Nanobody variants against a phage protein

This site on a phage protein asks a binder to cover helices, strands and loops at once. Nonpolar side chains lie among acidic and basic ones, so the problem is to bury greasy surface without stranding a charge or a backbone polar group. Every structure and outcome here comes from computation, and none has been measured.

Target sequence: MSQLTSLTDFLIASMPKRAMQGFDSQMDEITFIPAQRDIGLGQYRIAVIRYNAVLTWERYPYREHDPKILMTLLMAWLSEDASGLLEETGLESELPEFDIDIIDQDTAIVVVTLPLADALDLIPDKDGPIPFDGQRWRLAAPDIWQADEVTVIPRTEGQA

Starting nanobody: EVQLVESGGGLVQPGGSLRLSCAASRFTDQIAFMYWVRQAPGKGLEWVSDINLLGGTTKYPDSVKGRFTISRDNAKNTLYLQMNSLRPEDTAVYYCAATEYGVYGRRSASYFNYRGQGTLVTVSS

The predicted pose of the binder on its target:
């Protein structure tokens, strides 16, 4: 649905389960950016929202999974923003902020804050919930980038 | 190991409903996502739905949103796809699939650790 969901799914797919236990995320300080325009295919962008994504790990296993790996994953995700929305809004220059507070010999509290944005794009739909410009619309779902092919990764000896 | 077996496919009229099931040998602690994907005759695979097992978040493309519902039953280790208001373009072989924590993927790429053999859904008047 959102960039926050996309980021969260990416982290889950990229990190071991141990590192994702105690993870939580939220949108903070949601604001609107005027960005009304026809985006083709009958679709219309009525706004962009900007928010602070707050990612929290209450018990990050820093001795098992180097926090620099998490930092690198976040930067990799940001650099490959397939929507281009971070680039269009200038948010690509606002880098993540990390706060790491070691609790004990095995765990830390990790908080990551970064600005994200989501488009509010309208698709014509006569039964849609949104009245606008003399017709009815629904919100577009973000595309989860469809693969033309799906790769099955074999489970083989030596897979950790 | 996880083995996935789909069932519930068949022939249905346009506007009808079907419920697909995917029996898993176990919902292990390593599976992070489960999916329904489909392949229409002569076409590539299309993502239909997924569920994030950490928080229970579900996702759908616009083509099925509002008509299809993914769910799971932990007691039975079973994933479901409820399909309503079916259309002829929904005709496909439907596959259940799963990925584990820590399986690398680009935001635009899909990789599965497990996939079933599929169940055929035909929507025809």
């Amino acid at each position: 649905m959102s960039q926050l969901t996309s980021l969260t799914d990416f982290l889950i797919a990229s990190m071991p389960k141990r590192a994702m236990q105690g993870f939580d995320s939220q949108m903070d300080e949601i604001t609107f950016i005027p960005a009304q325009r026809d985006i083709g295919l009958g679709q219309y962008r009525i706004a962009v929202i900007r928010y602070n994504a707050v990612l929290t790990w209450e018990r990050y296993p820093y001795r098992e999974h180097d926090p620099k790996i998490l930092m690198t994953l976040l930067m990799a995700w940001l650099s490959e923003d397939a929507s281009g929305l971070l680039e269009e809004t200038g948010l690509e220059s606002e880098l993540p902020e990390f706060d790491i507070d070691i609790i004990d010999q095995d765990t830390a509290i990790v908080v990551v804050t970064l600005p994200l944005a989501d488009a509010l794009d309208l698709i014509p739909d006569k039964d849609g919930p949104i009245p606008f410009d003399g017709q009815r619309w629904r919100l577009a779902a973000p595309d989860i980038w469809q693969a033309d092919e799906v790769t099955v990764i074999p489970r083989t000896e030596g897979q950790a | 190991e996880v083995q996935l077996v789909e069932s519930g496919g068949g022939l249905v009229q346009p506007g009808g409903s079907l419920r697909l099931s995917c029996a898993a040998s176990r919902f292990t602690d390593q599976i992070a996502f489960m999916y329904w994907v489909r392949q229409a005759p002569g076409k590539g695979l299309e993502w239909v739905s997924d569920i994030n097992l950490l928080g229970g978040t579900t996702k759908y493309p616009d083509s099925v949103k509002g008509r299809f519902t993914i769910s799971r039953d932990n007691a039975k280790n079973t994933l479901y796809l409820q399909m309503n208001s079916l259309r002829p373009e929904d005709t496909a072989v439907y596959y259940c699939a799963a990925t584990e924590y820590g399986v690398y993927g680009r935001r635009s790429a899909s990789y599965f650790n497990y996939r079933g053999q599929g169940t055929l859904v035909t929507v025809s008047s």

Numbering runs sequentially along each chain, without an antibody scheme. Each candidate makes substitutions in the best nanobody so far, the incumbent, and is compared with it.

The first candidate is E100W+G105L, both in CDR3. E100 forms a salt bridge with target R155, and G105 grazes target F10. It scores far below the starting design, with no reliable placement on the target. Losing the charge pair is a plausible cause, though either bulky replacement could also crowd the loop.

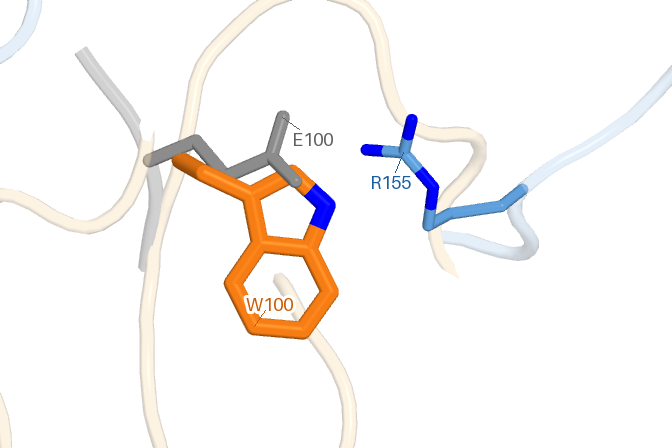
E100W overlaid on the earlier pose beside target R155, with the old side chain gray, the new one orange and target residues blue. The close-ups each come from a single predicted structure, whose polar contacts are dashed; the text goes by what most predictions agree on, which may be fewer bonds.

T57E+G105V changes CDR2 T57, which has no stable partner, and the same glycine near target F10. The pair scores above the start and becomes the incumbent. V105 rests against target F10 and A13, while E57 just reaches target T5. Elsewhere, framework D62 gains a salt bridge to target R138, binder W47 leaves target I144, and binder N52 loses its hydrogen bond to target D9. Added nonpolar contact with the helix may help, but neither substitution is tested alone.

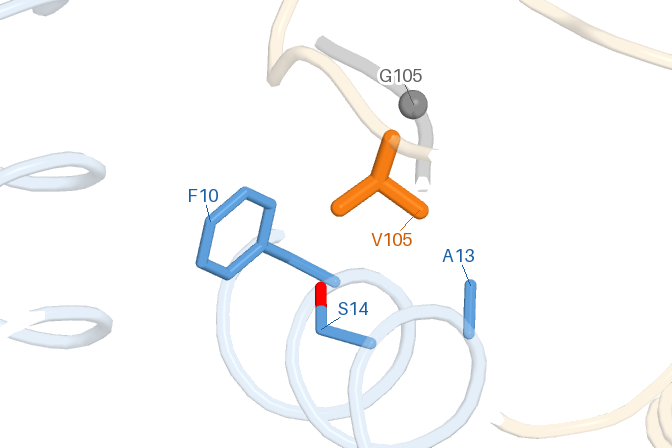
G105V with target F10, A13 and S14.

Next is E57S+R107S. E57 lightly touches target T5. R107, in CDR3, lies against target W77, E80 and D81, with backbone hydrogen bonds and a salt bridge to D81. This candidate scores below the incumbent. S57 skims target T5 and D9, and S107 finds no lasting partner. The V105 packing and D62 salt bridge also disappear, so the cost may be spread across the interface.

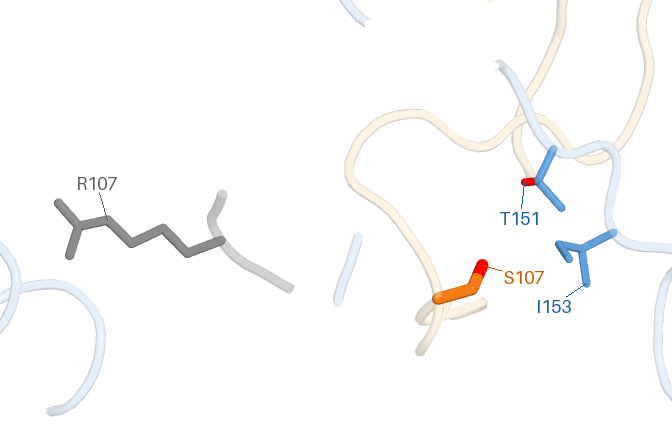
R107S near target T151 and I153, with the old binder overlaid on the new pose.

F33I+R107L replaces that arginine along with CDR1 F33, whose ring covers target D9, I12 and A13. It scores far below the incumbent and yields no convincing complex. Isoleucine may cover the helix less well than a flat ring, and leucine cannot make arginine's polar contacts, but the effects cannot be separated.

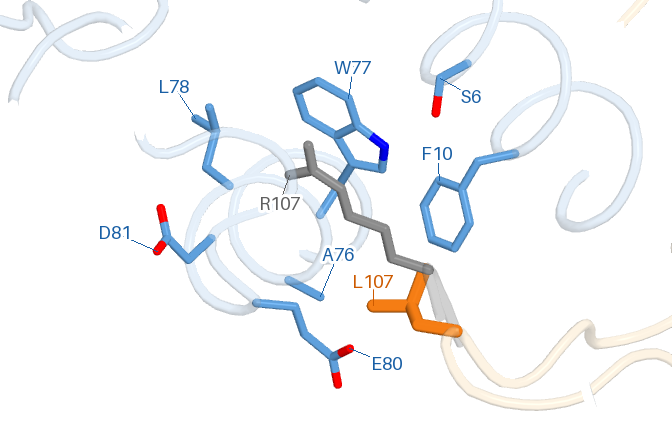
R107L with target residues including F10, W77, E80 and D81.

Y101F+Y104F removes the hydroxyls from two CDR3 tyrosines. Y101 sits against target I12, P16, K17 and M20, while Y104 has no consistent contact. The candidate scores about level with the incumbent, which stays. F101 retains the packing except at M20, and F104 brushes target A13 and S14. Neither hydroxyl appears to matter much here.

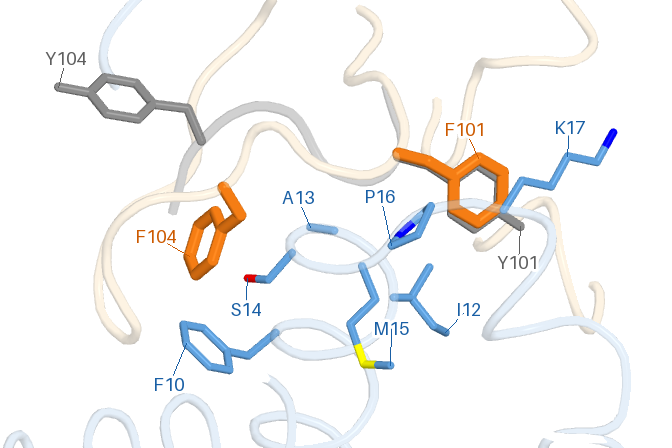
Y101F+Y104F with target F10 and the stretch from I12 to K17.

In Q30D+V105G, CDR1 Q30 starts in faint contact with target K17, and V105 against target F10 and A13. The result scores far below the incumbent, without a dependable pose. Glycine gives up the valine's nonpolar surface, but the starting design docked with glycine here, so the aspartate or the combination probably contributes.

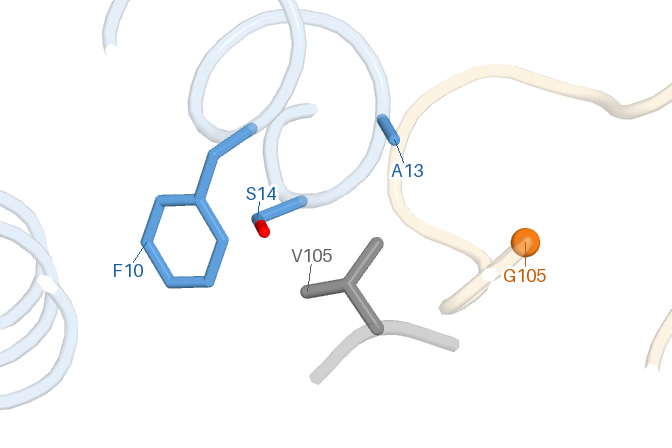
V105G overlaid on the earlier pose, with target F10, A13 and S14.

G102M+R106K alters CDR3, where G102 makes backbone-to-backbone hydrogen bonds with target A13 and M15, and R106 only skirts target F10 and E80. It scores below the incumbent, and its placement is uncertain. With the backbones so close, there may be little room for a side chain at 102, although the lysine could share the blame.

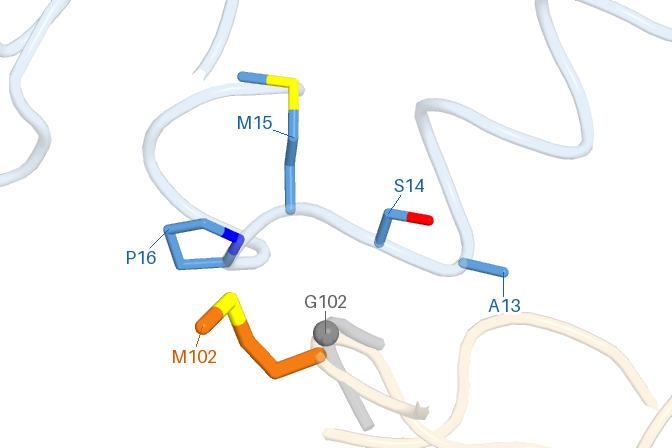
G102M with target A13, S14, M15 and P16.

D29W+F33D changes two CDR1 residues. D29 holds target K17 through a salt bridge and a backbone hydrogen bond, and F33 covers target D9, I12 and A13. This pair scores far below the incumbent. No trustworthy pose emerges, but chemistry suggests two penalties: tryptophan removes a charge pair, and aspartate at 33 would put a negative charge beside target D9 and its nonpolar neighbours.

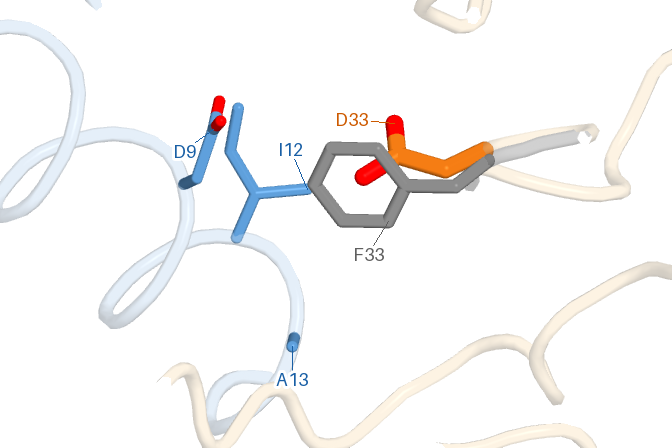
F33D overlaid on the earlier pose, with target D9, I12 and A13.

K59R+G102S involves CDR2 K59, which touches target M1 and pairs with target D9, and the glycine bonded to target A13 and M15. The candidate scores far below the incumbent and has no settled binding mode. Arginine keeps the positive charge, which points suspicion toward position 102, where even serine may disturb the backbone fit.

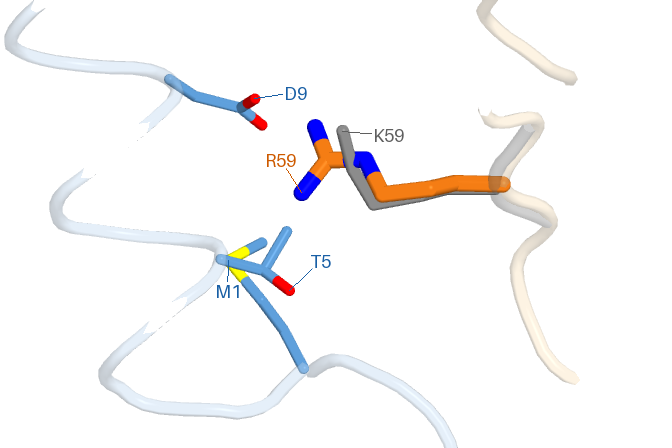
K59R overlaid on the earlier pose, with target M1, T5 and D9.

G102V+Y111Q replaces the same backbone-bonded glycine together with CDR3 Y111, which leans on target T151. It scores far below the incumbent, again with no credible placement. Methionine, serine and valine at 102 have all accompanied losses. That suggests a need for glycine's small size or flexibility, though each came with a second substitution.

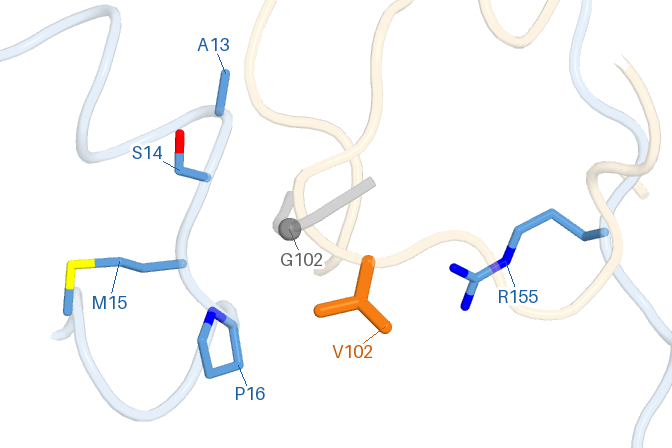
G102V overlaid on the earlier pose, with target A13 to P16 and R155.

N52D+R107Y changes CDR2 N52, at the fringe of target D9 and I12, and the arginine engaging target W77, E80 and D81. This combination scores far below the incumbent, and the complex is poorly defined. Repulsion between the new aspartate and target D9 is one possible reason, and a poor fit for the tyrosine ring is another.

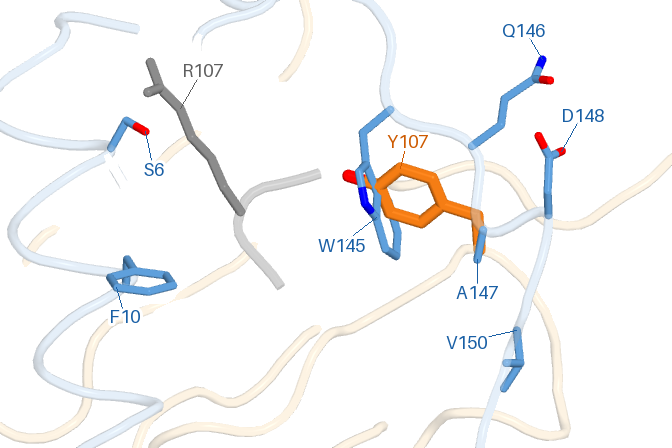
R107Y overlaid on the earlier pose, with target residues including F10, W145 and V150.

G55L+S110G adds a side chain in CDR2 and removes one in CDR3. G55 has no regular contact, whereas S110 touches and hydrogen-bonds to target W145. The candidate scores above the incumbent and replaces it. L55 reaches target F23, and G110 pairs its backbone with target T151. Binder G102 and Y104 gain backbone hydrogen bonds to target I12 and A13, respectively. These gains seem to outweigh the costs: V105 loses its helix packing, F33 leaves target A13, and E57 approaches the like-charged target D9.

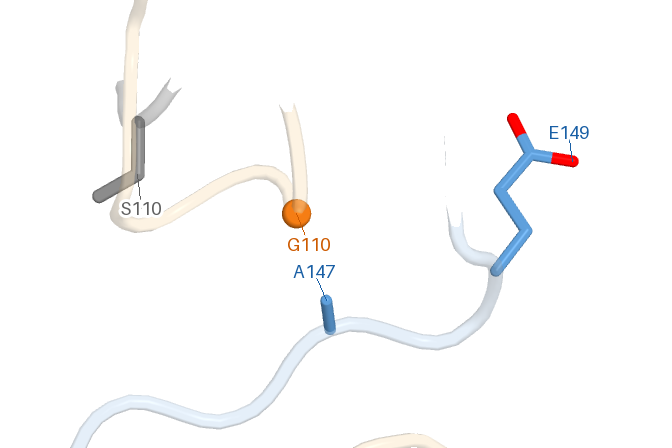
S110G near target A147 and E149, with the old binder overlaid on the new pose.

Q30D+L55T starts from this new incumbent, in which Q30 lies against target K17 and L55 against target F23. It scores below the incumbent. D30 keeps only a glancing contact with K17 despite their opposite charges, and T55 has no persistent partner. Threonine is probably too short and polar to stand in for leucine, though Q30D has now appeared in two losing pairs.

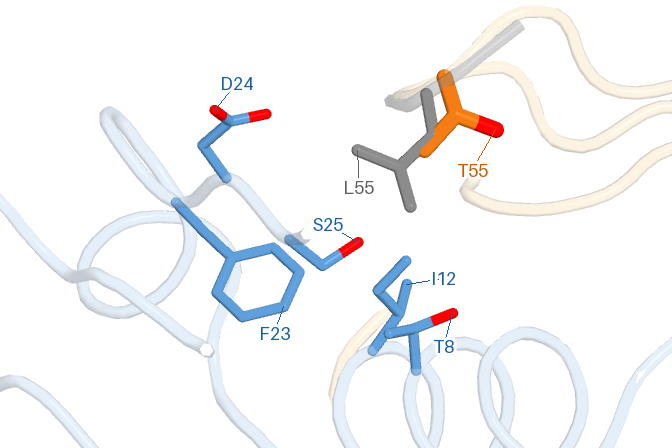
L55T with target T8, I12, F23, D24 and S25.

L55I+A109P exchanges the leucine on target F23 for its isomer and replaces CDR3 A109, which grazes target A147 and E149. The pair scores below the incumbent. P109 gains contact with target W145, but I55 no longer holds F23. Branching closer to the backbone may spoil the reach, and proline may also constrain its loop unfavorably.

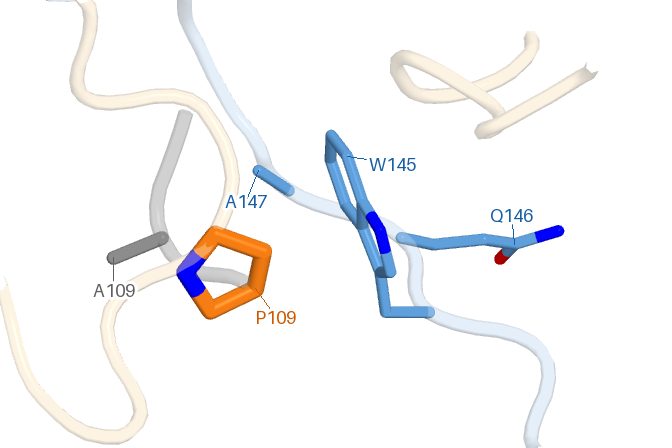
A109P with target W145, Q146 and A147.

V103T+R107S places two small hydroxyl side chains in CDR3. V103 bonds to the backbone of target A13 and touches target Q159, while R107 in this incumbent forms a salt bridge with target D9. The candidate scores above the incumbent and is carried forward. T103 keeps the backbone bond, and S107 only brushes target W145. The contacts do not explain the gain. R107S lost earlier in different company, so either its effect depends on context or the threonine offsets it.

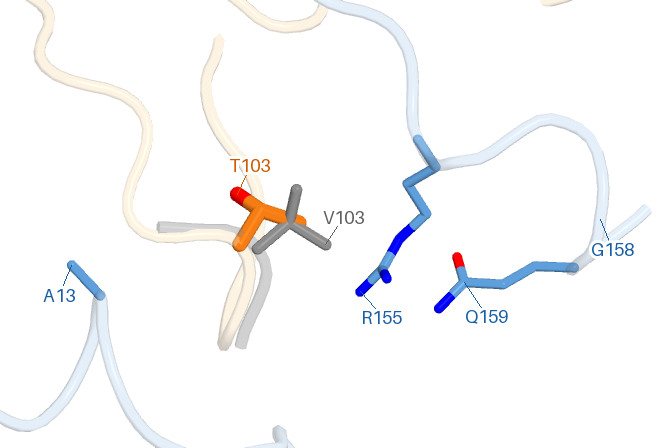
V103T with target A13, R155, G158 and Q159.

That candidate is the best overall, carrying G55L+T57E+V103T+G105V+R107S+S110G. It scores far above the start, and its predicted interface is moderately confident.

Final nanobody: EVQLVESGGGLVQPGGSLRLSCAASRFTDQIAFMYWVRQAPGKGLEWVSDINLLLGETKYPDSVKGRFTISRDNAKNTLYLQMNSLRPEDTAVYYCAATEYGTYVRSSAGYFNYRGQGTLVTVSS

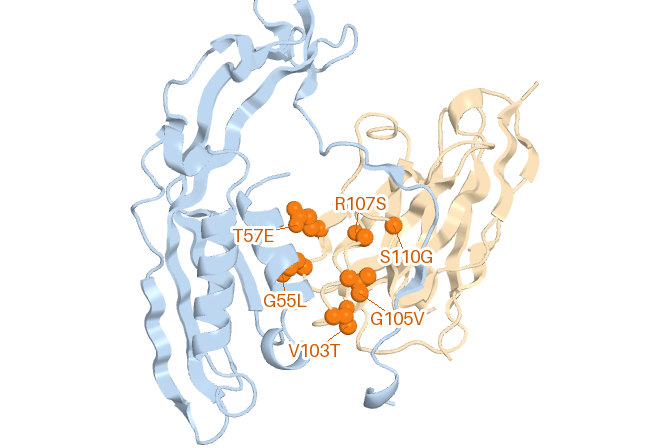
The whole final complex, with the target pale blue, the binder pale orange and side chains that differ from the start as orange spheres.

The predictions favor a binder whose CDR3 backbone grips two parts of this target. Binder residues 102 to 104 hydrogen-bond to the helix end around target I12, A13 and M15, while binder G110, F112 and N113 follow the strand at target T151 and I153. Glycine is preferred at 102. G110, T103, V105, S107 and E57 belong to the best combination, though none is shown to help alone.

Around that backbone grip, the models favor aromatic rings at binder 33 and 101 over target I12, and leucines at 54 and 55 against target F23. Binder F112 and framework V37, L45 and W47 supply nonpolar cover for the region around target W145 and V150. The favored charge pairs join binder K59 to target D9, binder D62 to target R138, and binder E100 to target R155.

With the caution that every substitution came in a pair, the predictions argue against a side chain at binder 102, against threonine or isoleucine at 55, and against losing the ring at 33. They also disfavor tryptophan in place of the acids at 29 and 100, and a new aspartate at 30, 33 or 52.